The binder covered a patch of the divalent-cation tolerance protein CutA formed by two helices and their neighbouring loops. Small and nonpolar side chains lined the helices, a histidine and a proline offered rings to lean against, and charged residues lay around the edges.

Target sequence: MRSSNLIVVQTTVASAKAARSLAKAIVQARLAACIQVSRIHSTYRWRNRIEHAAEWLLTAKTRRASAKALMAFIRRHHPYEVPEIVAFNIAHTSRAYGAWVLAETKP

Starting binder sequence: DDDEDEREFRSLMRMARRALRLLRRGDPDARRAFRRLEREFLDNWVEFMFKFGPAYEELAELWREASRLFDEQ

Folding the sequences together gives this model.
């Protein structure tokens, strides 16, 4: 099923506790229908040094109309100077899943 | 318990102020103080953001300044 109305938003946080709390808050506010949390290892250059960090990736499934609000909410409160906040278009979903995402996000 | 959460938040505020003070004066204990602040802040910031609102904004500002100074060292 093609879906132009659905988007994934991703961000990272440094602890499992923060990941759970942020995911819960976002879903309760209906800014996303679902947030999946993954433990990841990041390697990146920061201030001219190669850094390694264990992090928690939050993958939010939401309606496109909510994406700007969700990204702004994360950006406003995120403790990192340059937080990872990215969005991806969802090209296709199953019909039932796409309908559920729309039903569970901001009317 | 709300009383316990408030005590933890106040403790973190004191921790942030201490770390910032040590960083500004270049104190040899600054790194240890910042790492302690970092662990506690990054673990709890979401909960405190929702529970303490405007008071959390002050903590977040202290955190950002401490983080900036730490990165400069």
């Amino acid at each position: 099923m093609r879906s132009s109305n659905l988007i994934v938003v991703q961000t990272t946080v440094a602890s499992a506790k923060a990941a759970r709390s942020l995911a819960k808050a976002i879903v309760q506010a209906r800014l996303a229908a679902c947030i999946q949390v993954s433990r990841i290892h990041s390697t990146y250059r920061w201030r001219n040094r190669i850094e390694h960090a264990a992090e928690w990736l939050l993958t939010a499934k939401t309606r496109r109309a909510s994406a700007k609000a969700l990204m702004a909410f994360i950006r406003r409160h995120h403790p990192y100077e340059v937080p990872e906040i990215v969005a991806f278009n969802i090209a296709h979903t199953s019909r039932a899943y796409g309908a559920w995402v729309l039903a569970e996000t901001k009317p | 318990d709300d009383d316990e959460d408030e005590r933890e938040f106040r403790s973190l505020m004191r921790m942030a102020r201490r770390a910032l003070r040590l960083l500004r004066r270049g104190d040899p204990d600054a790194r240890r103080a910042f790492r302690r602040l970092e662990r506690e802040f990054l673990d709890n910031w979401v909960e405190f953001m929702f529970k303490f609102g405007p008071a959390y904004e002050e903590l977040a500002e202290l955190w950002r300044e401490a983080s900036r100074l730490f990165d400069e060292q």

This 73-residue minibinder laid its second helix across the target's Ala18, Leu22 and His77, while its third helix met the target's Pro79 and Arg47. All structures and outcomes here were computed, and none was measured in a laboratory. Every mutation was made in the binder, and each mutant was compared with the baseline, the best design up to that point.

## Mutant 1: position 42

The mutation was leucine 42 to tyrosine. In the second helix, the leucine had rested against the target's Ala14, Pro79 and Tyr80, with a backbone hydrogen bond to Ser15.

The modelled interface was essentially unchanged, so leucine stayed. Tyrosine kept the same contacts, suggesting that a ring could supply nonpolar surface here as well as a branched chain.

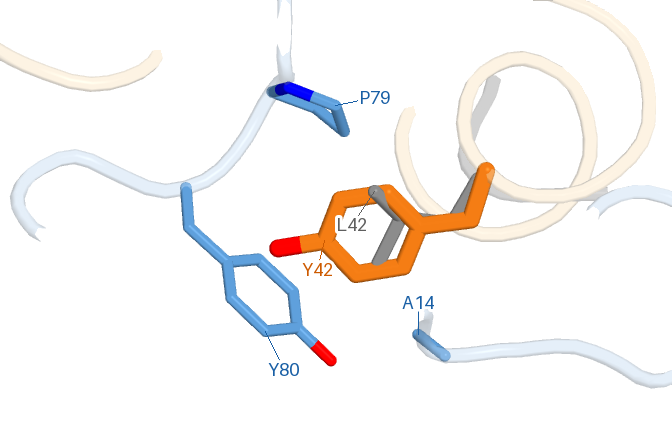
Leucine 42 to tyrosine, with the old side chain in gray, the new one in orange and the target's Ala14, Pro79 and Tyr80 in blue. Here and below, any dashes link polar atoms that lie close in one sampled model; the text counts only contacts that most of the models share.

## Mutant 2: positions 47 and 63

Glutamate 47 to histidine was paired with tryptophan 63 to phenylalanine. The glutamate had formed a salt bridge with the target's Lys17. The tryptophan, in the third helix, had lain against the target's Pro79 and hydrogen-bonded to its backbone.

The modelled interface held level, and the pair was dropped. His47 found no lasting partner, and Phe63 still touched Pro79 but lacked the hydrogen bond. New hydrogen bonds from the binder's Tyr56, Glu57 and Arg64 to the target's His77 and His78 may have offset these losses.

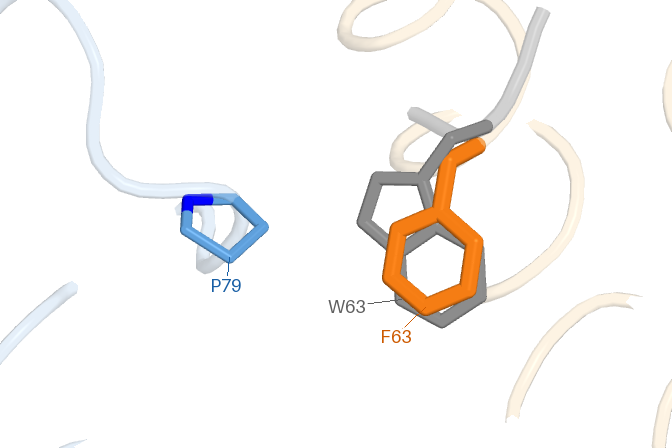
Tryptophan 63 to phenylalanine, beside the target's Pro79.

## Mutant 3: positions 47 and 50

This mutant combined glutamate 47 to phenylalanine with phenylalanine 50 to tryptophan, both in the second helix. Glu47 had paired with the target's Lys17, and Phe50 had touched its Ala25 and Phe73.

The modelled interface deteriorated sharply, and both were discarded. The binder could no longer be placed reliably, leaving no contacts to interpret. The lost charge, the bulkier ring at position 50, or both could have been responsible.

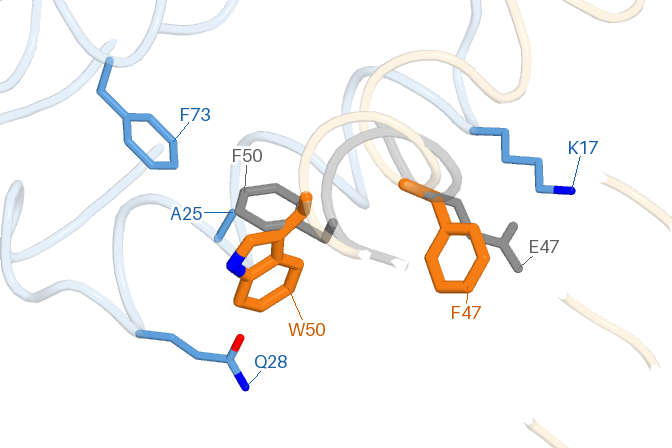
Glutamate 47 to phenylalanine and phenylalanine 50 to tryptophan, with the target's Lys17, Ala25, Gln28 and Phe73.

## Mutant 4: position 71

Near the end of the third helix came aspartate 71 to tyrosine. The aspartate had made a salt bridge with the target's Arg47 but also sat near its like-charged Glu81.

No real change appeared in the modelled interface, and the baseline stood. Tyr71 made a backbone hydrogen bond with Arg47. Losing an attraction and a repulsion together may have roughly balanced out.

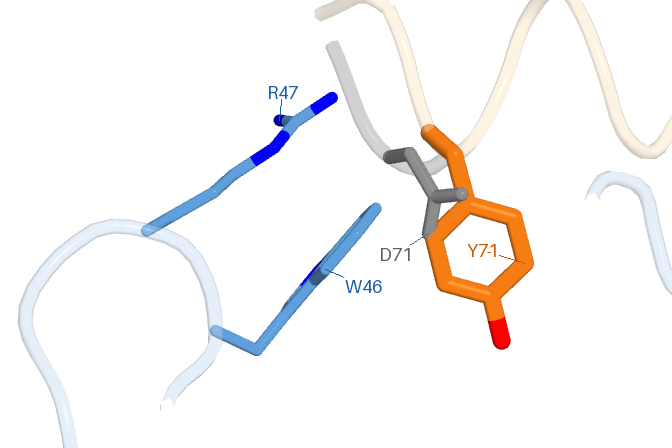
Aspartate 71 to tyrosine, near the target's Trp46 and Arg47.

## Mutant 5: position 63

Tryptophan 63 to phenylalanine was now made alone, replacing the ring that had both touched the target's Pro79 and bonded to its backbone.

The modelled interface improved, and this became the baseline. Phe63 stayed on Pro79. The binder's Tyr56 and Arg64 gained hydrogen bonds to the target backbone at His77 and His78 respectively, and its Glu57 gained one to His77, although its Phe50 left the target's Phe73. The smaller ring probably let the third helix settle better. By comparison, histidine 47 appeared to have cancelled this benefit in mutant 2.

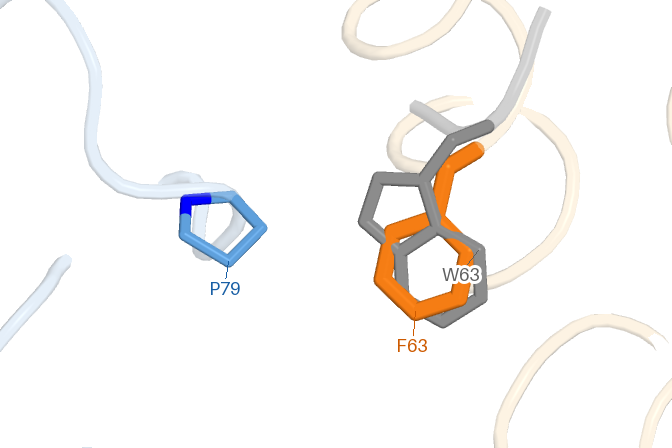
Tryptophan 63 to phenylalanine alone, with the target's Pro79.

## Mutant 6: position 60

Alanine 60 to leucine altered a third-helix residue that had made no consistent contact with the target.

Here the modelled interface improved, and Leu60 joined Phe63 in the baseline. The leucine reached the target's His77 and Pro79, probably filling a gap that a methyl group had left open. The binder's Glu57 traded its bond to His77 for a salt bridge with the target's Arg76, and its Arg64 also bonded to the target backbone at Arg75. Its Leu42 lost touch with the target's Tyr80.

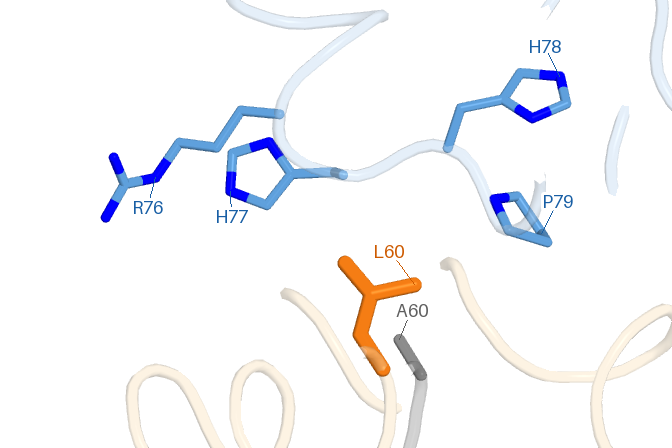
Alanine 60 to leucine, facing the target's Arg76, His77, His78 and Pro79.

## Mutant 7: positions 42 and 57

Leucine 42 to asparagine accompanied glutamate 57 to aspartate. The leucine had covered the target's Ala14 and Pro79, while the glutamate had paired with its Arg76.

Together they made the modelled interface deteriorate, and neither was kept. Asp57 preserved the salt bridge, but Asn42 touched only Ala14, and the binder's Tyr56 no longer leaned on the target's His77. Lost packing was a plausible cause, though this pair alone could not show which mutation mattered.

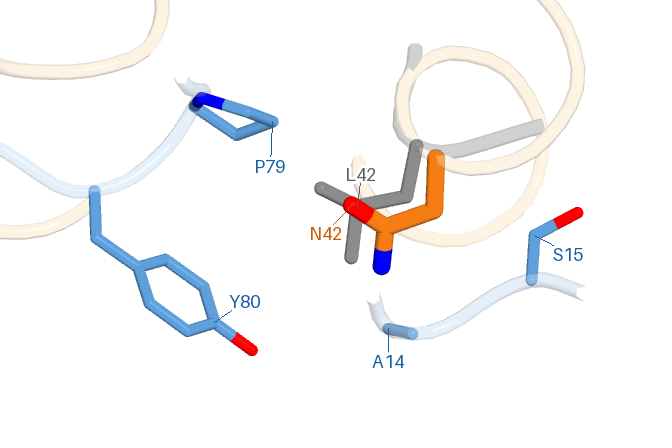
Leucine 42 to asparagine, among the target's Ala14, Ser15, Pro79 and Tyr80.

## Mutant 8: position 42

Leucine 42 to asparagine was then made by itself, at the same contact with the target's Ala14 and Pro79.

The modelled interface deteriorated again, so leucine remained. Asn42 lost Pro79, and the neighbouring Asp43 stopped resting against the target's Lys17. Since tyrosine had been tolerated earlier, the position seemed to need enough nonpolar surface to reach the proline, which a short amide lacked.

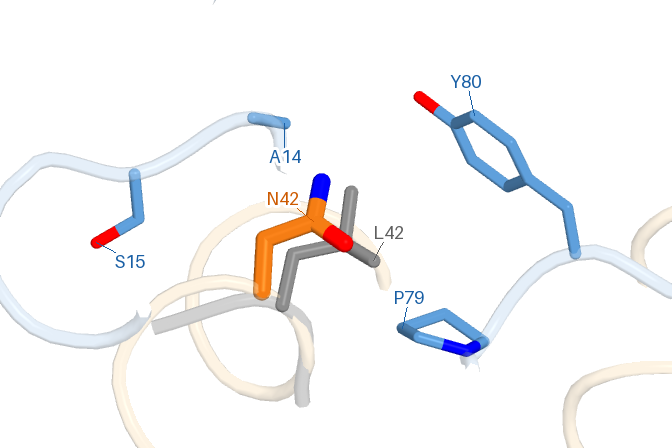
Leucine 42 to asparagine alone, with the target's Ala14, Ser15, Pro79 and Tyr80.

## Mutant 9: position 25

Arginine 25 to alanine fell in the first helix, where the arginine had no regular partner on the target.

The modelled interface stayed much as it was, and the mutation was set aside. Alanine had no partner either, as expected for a position away from the binding face.

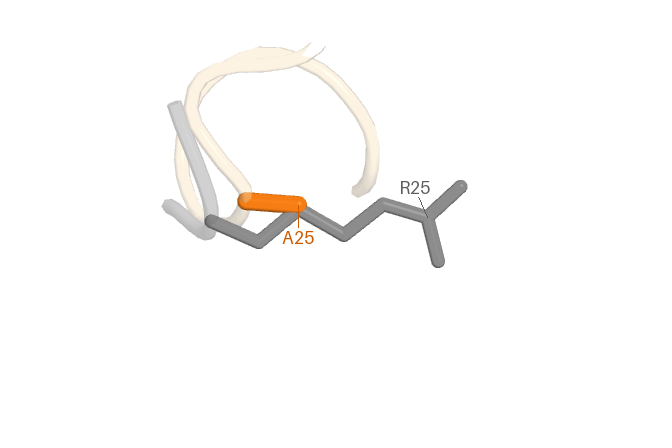
Arginine 25 to alanine, with no target residue near enough to draw.

## Mutant 10: positions 50 and 64

The mutations were phenylalanine 50 to tyrosine and arginine 64 to glutamate. Phe50 had touched the target's Ala25. Arg64 had hydrogen-bonded to the target backbone at Arg75, His78 and Tyr80 while lying against Glu81.

A severe deterioration of the modelled interface ruled the pair out, and no dependable binding arrangement emerged. Glutamate could not donate arginine's hydrogen bonds and might have repelled Glu81, but tyrosine's added hydroxyl could also have been costly on a nonpolar patch.

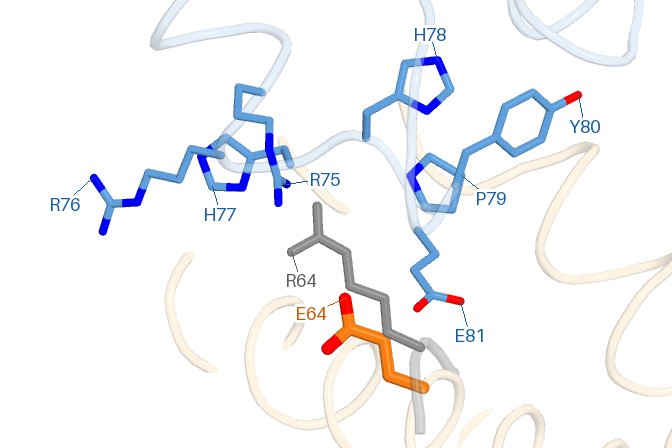
Arginine 64 to glutamate, along the target's Arg75 through Glu81.

## Mutant 11: position 60

Leucine 60 to threonine replaced the side chain spanning the target's His77 and Pro79.

The modelled interface deteriorated, and leucine was retained. Thr60 only grazed the target's His78 and Pro79, and packing regained by the binder's Leu42 and Phe50 did not compensate. Like alanine, threonine was probably too short to fill the space.

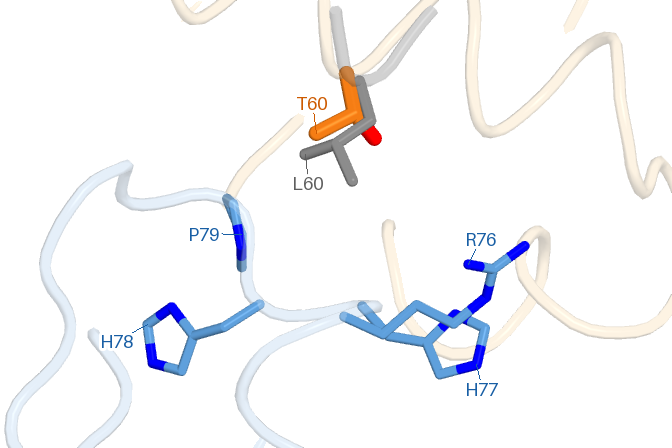
Leucine 60 to threonine, opposite the target's Arg76, His77, His78 and Pro79.

## Mutant 12: position 49

Methionine 49 to serine changed a second-helix residue that had nestled against the target's Phe73 and His77.

The modelled interface deteriorated greatly, and the mutant was discarded. Ser49 still touched His77 and even hydrogen-bonded to it, but lost Phe73. The binder's Tyr56 and Leu60 also lost their packing against His77. Methionine apparently supported a cluster of nonpolar contacts that a hydrogen bond could not replace.

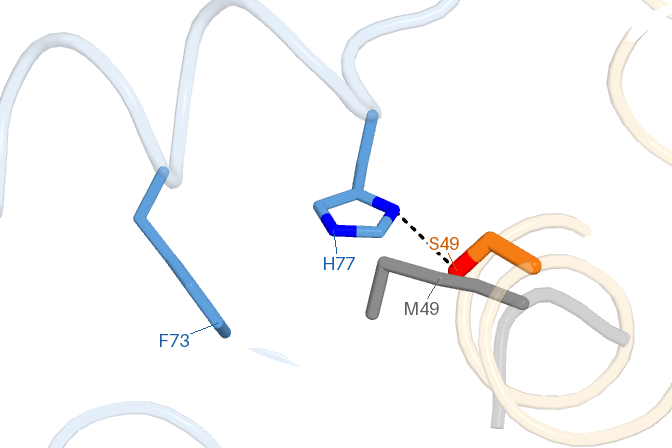
Methionine 49 to serine, beside the target's Phe73 and His77.

## Mutant 13: positions 50 and 72

Phenylalanine 50 to leucine came with glutamate 72 to alanine. The phenylalanine had sat on the target's Ala25, and the glutamate had merely brushed its Arg47.

With this pair the modelled interface improved, and both entered the baseline. Leu50 and Ala72 had the same partners as their predecessors, so the contacts did not explain the gain. Leucine may have fitted more comfortably, or removing a negative charge may have helped, but neither mutation was tested alone.

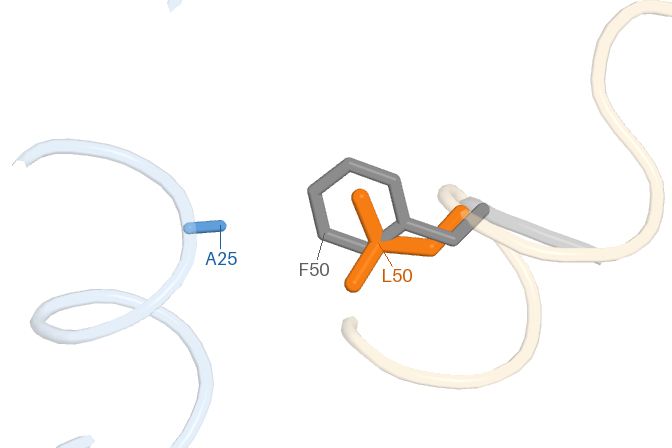
Phenylalanine 50 to leucine, next to the target's Ala25.

## Mutant 14: position 67

Serine 67 to lysine lengthened a third-helix side chain that had lacked any stable target contact.

The modelled interface neither improved nor deteriorated appreciably, so serine stayed. Lys67 reached the target's Tyr80, but that contact may have been worth little more than the cost of restraining a flexible chain.

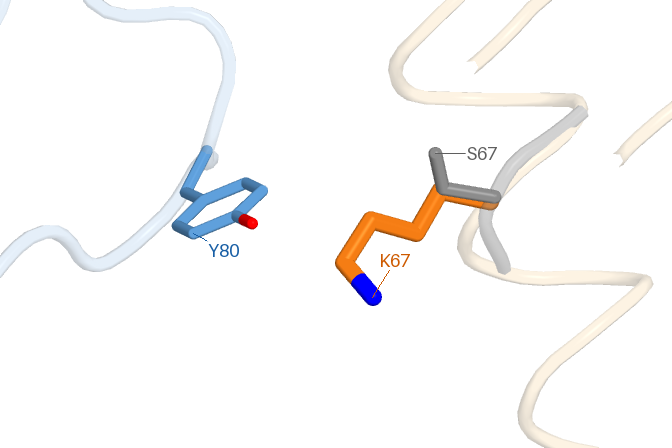
Serine 67 to lysine, near the target's Tyr80.

## Mutant 15: position 46

Next came valine 46 to lysine. From the second helix, the valine had fitted among the target's Ala18, Ser21 and Leu22.

The modelled interface deteriorated drastically, and valine was kept. The binder's placement became too uncertain to read contacts from. A long, charged side chain probably could not be accommodated in this snug, mostly nonpolar site.

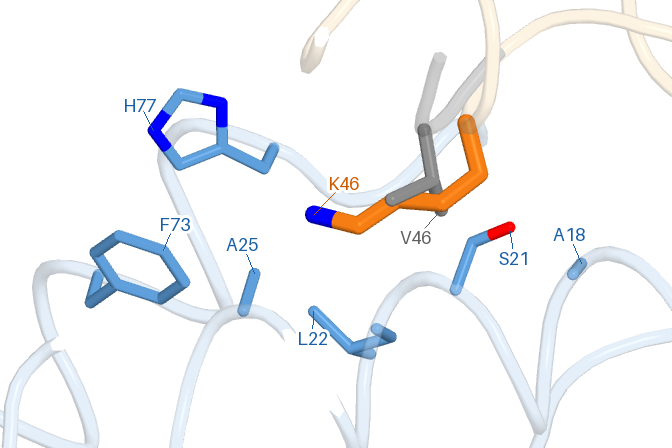
Valine 46 to lysine, with the target's Ala18, Ser21, Leu22, Ala25, Phe73 and His77.

## Mutant 16: positions 47 and 64

Glutamate 47 to leucine was combined with arginine 64 to lysine. In this baseline, Glu47 had hydrogen-bonded to the target's Ser21. Arg64 had bonded to the target backbone at Arg75 and His78 and touched Glu81.

The modelled interface deteriorated, leaving the baseline in place. Leu47 had no lasting contact, Lys64 only skimmed the target loop from His78 to Glu81, and the binder's Phe63 came off Pro79. Lysine kept the charge but apparently could not mimic arginine's forked hydrogen-bonding group, although the loss at position 47 may also have contributed.

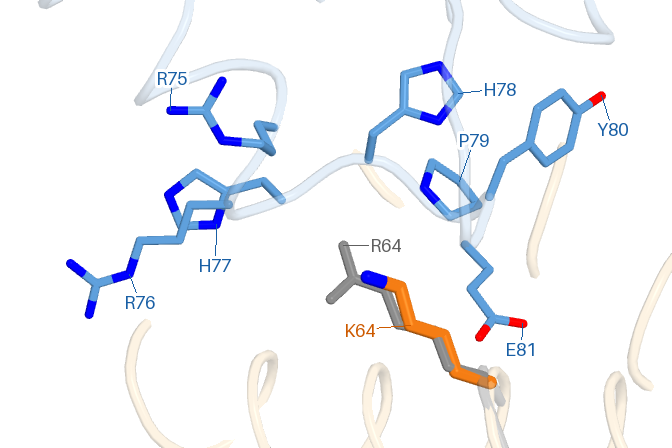
Arginine 64 to lysine, along the target's Arg75 through Glu81.

## The resulting design

The best design was mutant 13, whose modelled interface was confidently predicted and greatly improved over the start. It carried phenylalanine 50 to leucine, alanine 60 to leucine, tryptophan 63 to phenylalanine and glutamate 72 to alanine.

Final sequence: DDDEDEREFRSLMRMARRALRLLRRGDPDARRAFRRLEREFLDNWVEFMLKFGPAYEELLELFREASRLFDAQ

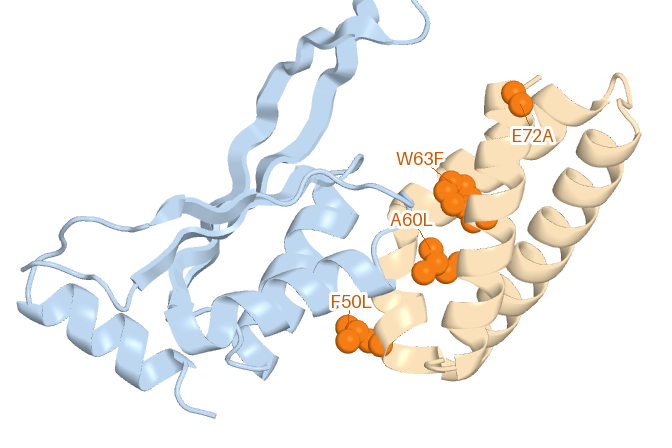
The final complex, with the target in pale blue, the binder in pale orange and the side chains that differ from the start as orange spheres.

## What CutA asked of a binder

The predictions favored a closely fitted nonpolar core. On the binder's second helix, that meant compact Val46 against the target's Ala18 and Leu22, long Met49 against its Phe73 and His77, and leucine or tyrosine at position 42 reaching its Pro79. The binder's Trp45 spanned this core but was never varied. On the third helix, Leu60 and Phe63 were favored around the target's Pro79. Leucine also appeared to suit binder position 50, though it was tested only in a pair.

Around the core, the predictions favored keeping the binder's Arg64 bonded to the target backbone and its Glu47 near the target's Lys17 and Ser21, again on evidence from paired mutations. They disfavored short polar residues at binder positions 42, 49 and 60, lysine at 46 and, less certainly, larger rings at 50. Mutations at 25, 67 and 71 made little difference, even when they brought a new contact.